# Designing a minibinder against a PPOX class F420-dependent oxidoreductase

The target was a PPOX class F420-dependent oxidoreductase from Catellatospora.

Target sequence: MPTVADLEFGNYLLVTTFRKDGRAVPTPVWAVRDGADIYVWTVTDSGKVKRLRRSSKVTISDCDVRGKVTGPTIPARARLLGPDETAAVRHLLIKKYGLLGRLTLWGSRIRRGLDGTIGVRITDPAA

Starting binder sequence: VSLETKRKIVRESRESEDYIQSLAIRVQRFAEDQGLSRKEQEKVYIEVLALFFEEEEEEEENQ

In silico complex, binder last:
Amino acid sequence: MPTVADLEFGNYLLVTTFRKDGRAVPTPVWAVRDGADIYVWTVTDSGKVKRLRRSSKVTISDCDVRGKVTGPTIPARARLLGPDETAAVRHLLIKKYGLLGRLTLWGSRIRRGLDGTIGVRITDPAA
Amino acid sequence: VSLETKRKIVRESRESEDYIQSLAIRVQRFAEDQGLSRKEQEKVYIEVLALFFEEEEEEEENQ
Repeated sequence: MPTVADLEFGNYLLVTTFRKDGRAVPTPVWAVRDGADIYVWTVTDSGKVKRLRRSSKVTISDCDVRGKVTGPTIPARARLLGPDETAAVRHLLIKKYGLLGRLTLWGSRIRRGLDGTIGVRITDPAA
Repeated sequence: VSLETKRKIVRESRESEDYIQSLAIRVQRFAEDQGLSRKEQEKVYIEVLALFFEEEEEEEENQ
């Protein structure tokens, strides 16, 4: 089993969060590696963020564009980021996803403003 | 790419929690299924974004 630091993934990551009753909610998302950690960007007022505020526990796996798992599923922790760190995540996304990334961030900024989206840092679970 | 196909992509993305990122991913999926070039994919995404914002304005007017 790879760690978060060792997990190989392509253009999409399947991030699974959990409802209060324990039911899994898998979501394919754009994700970018920076060093040992993986970063994701999402809508602040979303069920995913509500679930992460209750529990940082997630699983992650490489997936295809349809969310079909294409590698091992591993445990991880997800931490919501502040504004400066979220801005850094946006720059990483632009580098990885090119024009589609720029257009998506532009559209999201117009629709929700900068505070309407938030970065997520995914790390290995605590020892 | 037909208007109906673009409207379907917009409609399906709104059901996602991350609907603008979902919109991008759904366009990438469509482009892969259809064998679109990168330039064609970019054009489709721009057109789909325009429809997305047009439909939001219509919904606001009807509320």

Every structure and outcome described here was computed, and none was measured in an experiment.

## Helix 2 and its neighbors

The first mutant, F30→V, left computed binding essentially unchanged. Neither phenylalanine nor valine at this helix 2 position made lasting contact with the target, which probably explains the tolerance, although binder Q21 lost its packing against target W41. The starting design remained the parent sequence.

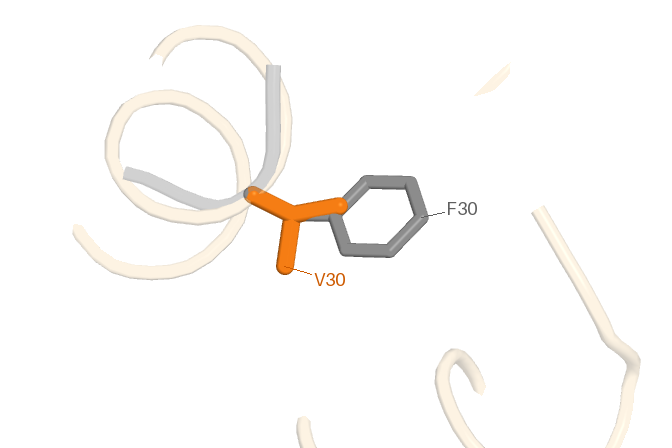
Close-up of F30→V, with the old side chain gray and the new one orange; target residues, blue in these close-ups, are too distant to be drawn here. Each close-up shows one of several predicted models, with close polar atoms joined by dashes; the discussion ignores those that don't recur across predictions.

The mutant E17→L/A24→Q/Y45→L was a poorer predicted binder and could not be placed reliably on the target. In the parent, loop residue E17 had formed a salt bridge with target R51 and a hydrogen bond to the K48 backbone. A24 in helix 2 had rested against target W30, and Y45 in helix 3 had hydrogen-bonded to target T104. The leucines could not supply those polar interactions, and glutamine may have crowded W30, but no single mutation could be blamed.

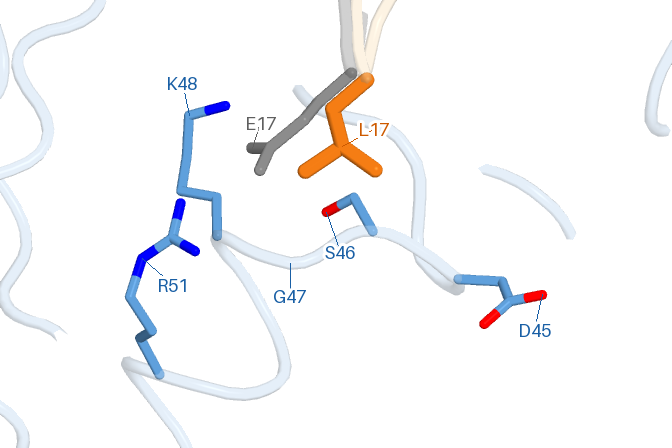
E17→L, with the mutant laid onto the parent's pose, beside target D45, S46, G47, K48 and R51.

With R29→K/L49→Y, computed binding went down, and no dependable complex emerged. Binder R29 had lain along target V65 and R66 and hydrogen-bonded to the V65 backbone, while L49 in helix 3 had met target L103. Lysine keeps the charge but offers less hydrogen bonding, and tyrosine is bulkier than leucine, so either could have spoiled the fit.

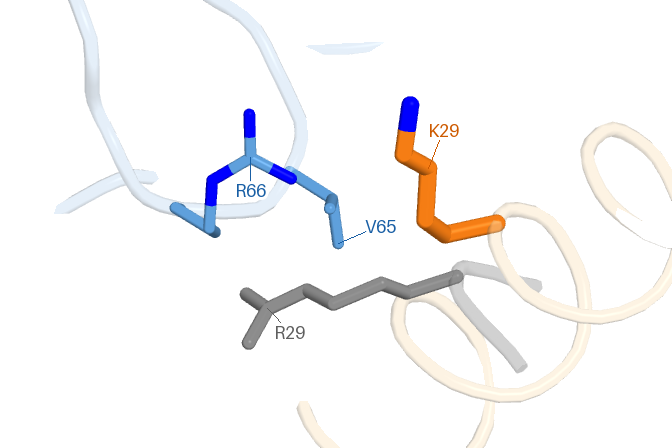
R29→K beside target V65 and R66.

The single mutation I25→M came out ahead in the prediction. Isoleucine in helix 2 had touched target Y12, V29 and W30, and methionine kept these partners while also reaching P28 and V65. Its longer, flexible side chain apparently filled this largely nonpolar patch more completely. The mutant became the parent sequence.

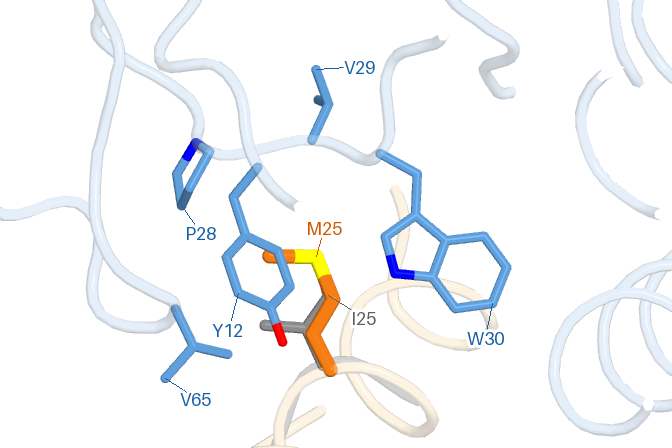
I25→M among target Y12, P28, V29, W30 and V65.

## The loop and helix 3

Computed binding fell for E17→P/Q41→M/F52→Y, whose position on the target was uncertain. In the parent, binder E17 lay against target S46 and hydrogen-bonded to the backbone of G47 and K48. In helix 3, Q41 touched target L100 and F52 had no persistent partner. Proline lacks both a carboxylate and a backbone NH, making the loop a plausible but unproven source of the loss.

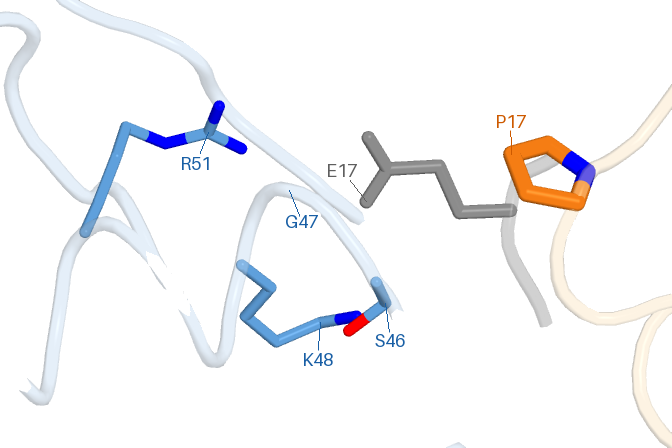
E17→P beside target S46, G47, K48 and R51.

The mutant L23→A/Y45→M/E56→V finished level with the parent in the prediction and was not kept. Binder position 23 stayed clear of the target. M45 retained contact with target L100 and L103 but lost T104, and V56 still touched target R111 without glutamate's salt bridge. Binder A24 gained contact with L100 and T104, perhaps offsetting these losses and those of the D33 salt bridge to target R66 and the Q41 contact with L100.

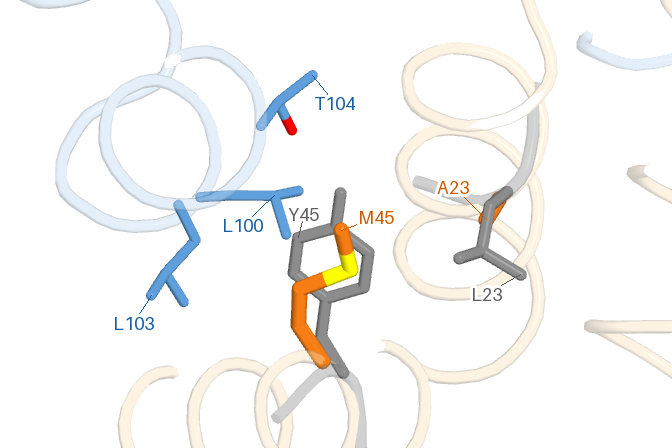
Y45→M and L23→A, shown with target L100, L103 and T104.

K6→I/E17→P/E56→V came out behind in the prediction, with no trustworthy binding geometry. K6 in helix 1 had made no regular contact with the target, and E56→V had just appeared in a neutral mutant. Suspicion therefore fell mainly on the loss of binder E17 and its hydrogen bonds to target G47 and K48.

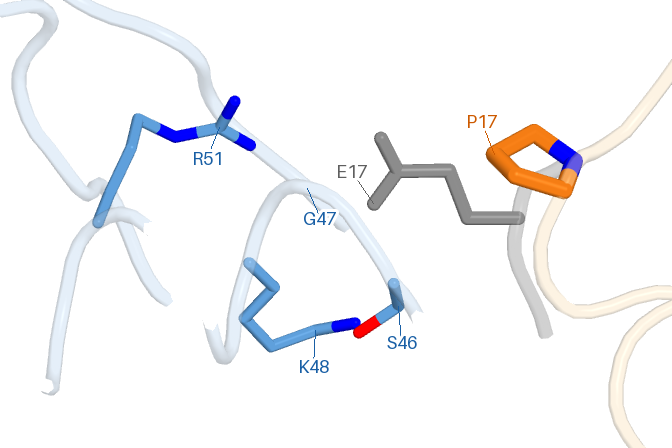
E17→P with target S46, G47, K48 and R51 nearby.

Alone, Y45→M made no appreciable difference to computed binding, and the parent was retained. Methionine again lay against target L100 and L103 and gave up the hydrogen bond to T104. Binder A24 picked up T104, while Q41 lost L100. Covering the two leucines seemed to matter more than keeping tyrosine's hydroxyl.

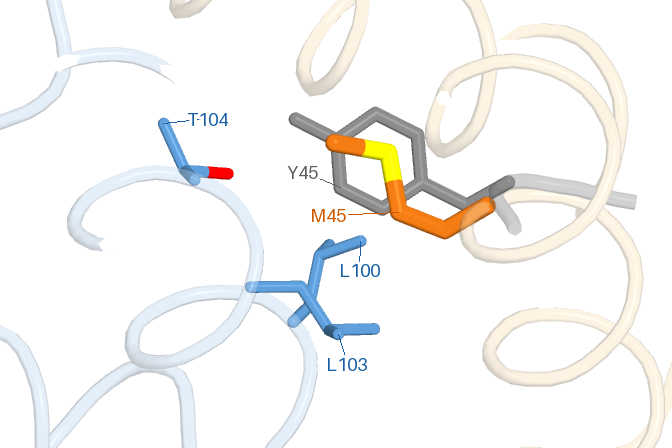
Y45→M beside target L100, L103 and T104.

Computed binding also held steady with E55→A. Neither side chain at this helix 3 position engaged the target, so removing the charge presumably cost nothing at the interface. The mutation was not carried forward.

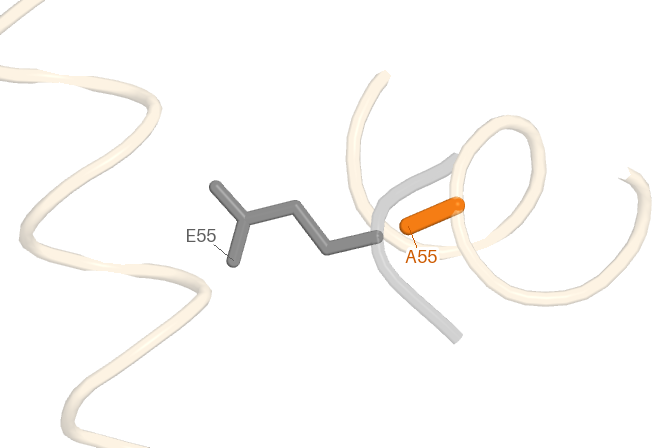
E55→A, with no target residue near enough to be drawn.

## Facing the target helix and W30

The mutant I20→L/E42→D was a better predicted binder and became the parent sequence. In helix 2, I20 had touched target T104 and S108, whereas L20 lay against G107 and S108. In helix 3, the shorter D42 kept the contact with target L99, and binder F53 lost its contact with I110. Leucine is favorable in helices and may have settled better over the small G107, but the gain belonged to the pair of mutations.

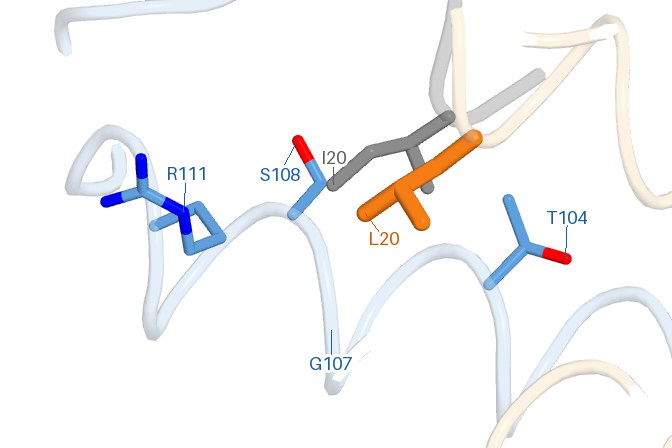
I20→L beside target T104, G107, S108 and R111.

Computed binding dropped sharply with A24→P/R26→Y/R38→F, and no reliable pose was found. Binder A24 had sat against target W30 and L100, whereas R26 had no stable partner and R38 only grazed target K96 and Y97. Proline in the middle of helix 2 would break a backbone hydrogen bond and could distort the binding face, although the aromatic substitutions may have contributed.

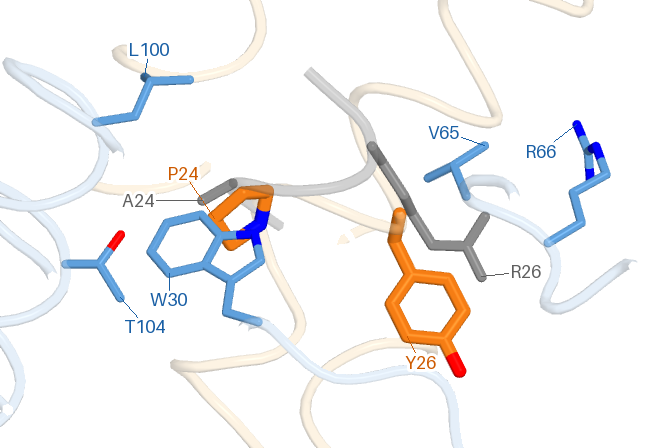
A24→P and R26→Y, shown with target W30, V65, R66, L100 and T104.

A24→L/E32→D/D42→N was likewise a much poorer predicted binder that the model could not position with confidence. Binder E32 had only brushed target Y12, and D42 had touched L99, and both received fairly conservative replacements. Leucine, however, may have been too large for the space alanine occupied by target W30 and L100. Every replacement of A24 had accompanied a loss, though always alongside other mutations.

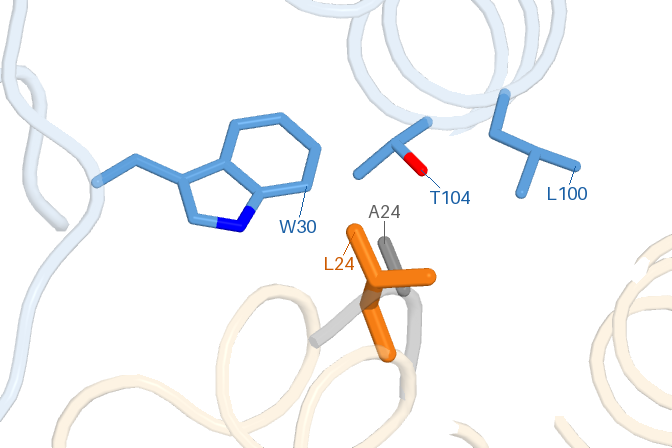
A24→L beside target W30, L100 and T104.

## Around the target's arginines and backbone

With E12→D/Y19→I/R29→I, computed binding went up, and all three mutations entered the parent sequence. Position 12 in helix 1 stayed out of contact. Binder Y19 had lain against target R112, while I19 only skimmed R111. I29 touched target V65 and R66, where arginine in the parent had touched only V65. Binder F52 also came against R111, and E17 lost a backbone hydrogen bond to R112. These mixed changes did not reveal which mutation had helped.

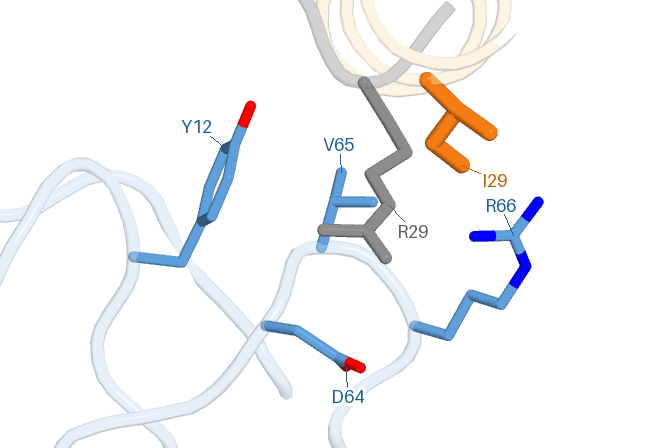
R29→I beside target Y12, D64, V65 and R66.

On its own, E17→P lowered computed binding. Glutamate had contacted target S46 and hydrogen-bonded to the G47 backbone, but proline made only glancing contact with V43, S46 and R112. Binder F53 also lost target R111. This mutant isolated the cost of proline, which probably arose from lost hydrogen bonding, a stiffer loop, or both.

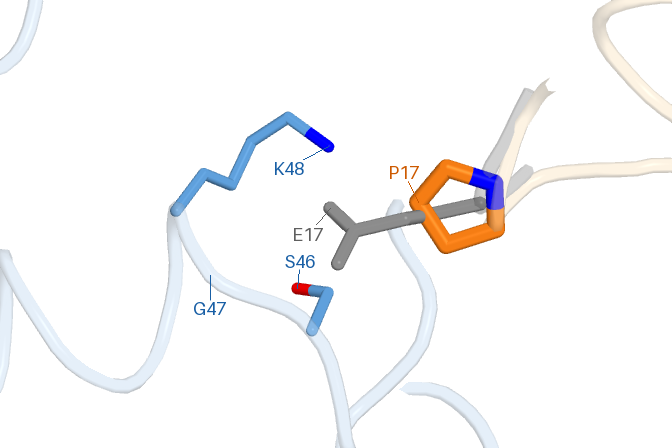
E17→P beside target S46, G47 and K48.

F52→Y was also a poorer predicted binder. The binder's phenylalanine had lain against target R111, and tyrosine exchanged that packing for a hydrogen bond. An exposed hydrogen bond competes with water and may add little, so the plain ring apparently suited this arginine better.

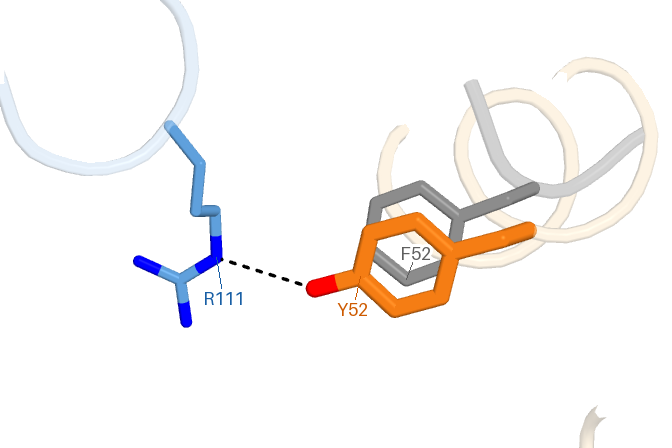
F52→Y beside target R111.

The mutant Q21→I/I29→L came out far behind in the prediction. Binder Q21 had touched target W30 and hydrogen-bonded to the backbone of both W30 and W41, whereas isoleucine merely rested against W41. L29 preserved the contacts with target V65 and R66, and binder M25 lost P28. The likeliest cause was the loss of glutamine's amide, which left target backbone groups without their partner, though Q21→I was not tested alone.

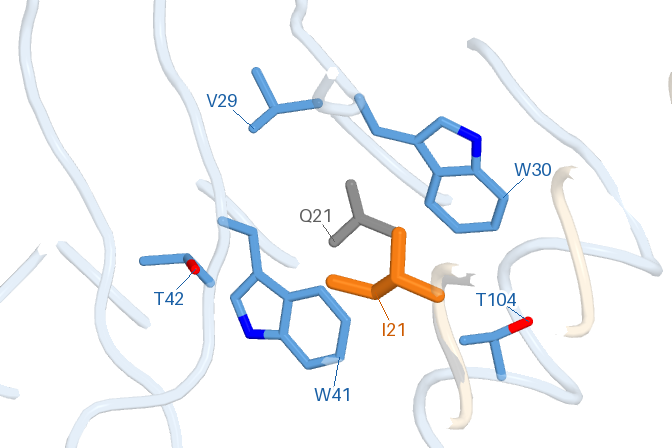
Q21→I among target V29, W30, W41, T42 and T104.

Computed binding rose with I29→R/E61→A, and this mutant became the parent sequence. The restored binder R29 touched target V65 and R66 as isoleucine had, despite bringing a positive charge close to R66. Position 61, near the end of helix 3, made no lasting contact before or after. The contacts did not explain the gain, but it suggested that isoleucine at position 29 had not been essential to the earlier improvement.

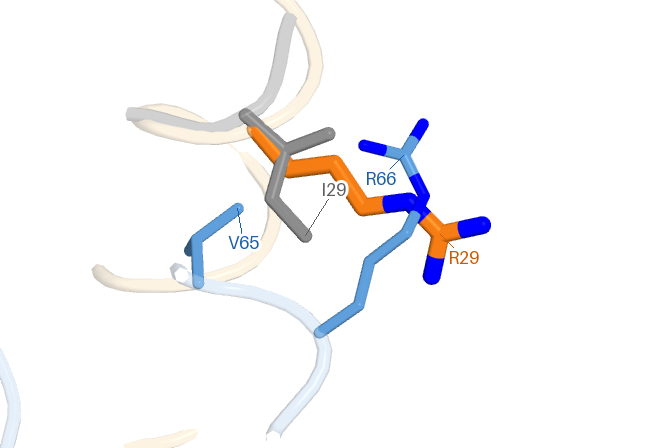
I29→R beside target V65 and R66.

Applied to this parent, E17→P/Q41→M/F52→Y again came out behind in the prediction. Binder P17 traded the contacts with target S46 and G47 for a backbone hydrogen bond to R112, and M41 touched L100 as glutamine had. Y52 both lay against and hydrogen-bonded to target R111, and binder F53 gained I110, but E56 lost its salt bridge to R111. The result agreed with the separate losses from E17→P and F52→Y, and left the effect of Q41→M unresolved.

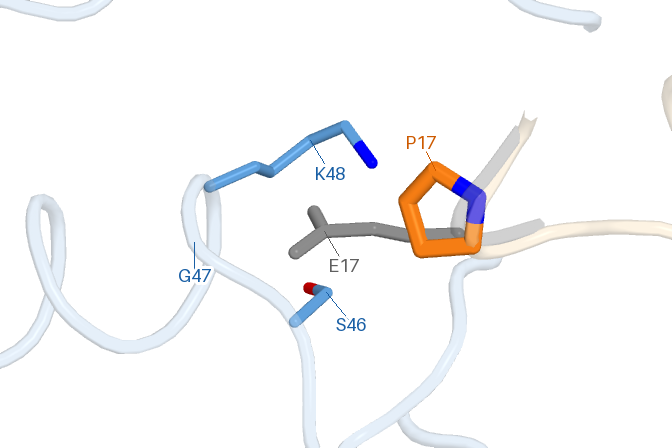
E17→P shown with target S46, G47 and K48.

## What the predictions favor at this interface

The best design overall was the I29→R/E61→A mutant, a far better predicted binder than the starting design, with a confidently modelled interface. Relative to the start, it carried E12→D/Y19→I/I20→L/I25→M/E42→D/E61→A.

Final binder sequence: VSLETKRKIVRDSRESEDILQSLAMRVQRFAEDQGLSRKEQDKVYIEVLALFFEEEEEEEANQ

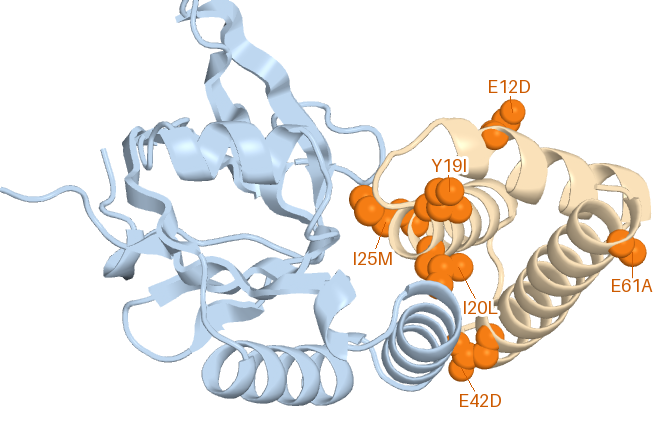
The whole final complex, with the target pale blue, the binder pale orange and the side chains that differ from the start shown as orange spheres.

At the center of the interface, the predictions favored a long, flexible nonpolar side chain at binder position 25, where methionine covered target Y12, P28, V29, W30 and V65. This was the only gain traced to a single mutation. Beside it, they appeared to favor a small residue at position 24 and glutamine at position 21, whose amide bonded to the backbone of target W30 and W41. Binder Q28, never varied, also hydrogen-bonded to W30.

In the binder's loop, the predictions preferred glutamate to proline at position 17, next to target S46 and G47. The untested D18 added hydrogen bonds to target T42 and V43 and a salt bridge to K48. At the other end of helix 2, arginine or isoleucine at position 29 could lie along target V65 and R66, with binder D33 pairing with R66.

Along the target helix, the favored surface was mostly nonpolar: binder L20 over G107 and S108, tyrosine or methionine at position 45 against L100 and L103, L49 against L103 and W106, and F53 against G107. Target R111 was met by the ring of binder F52 and the charge of E56, although that charge was lost in one mutant without a net computed cost.

The clearest things to avoid, according to the predictions, were proline at binder position 17 and tyrosine at position 52, each of which lowered computed binding alone. Combined mutants also argued against proline or larger side chains at position 24, and against a nonpolar replacement for Q21.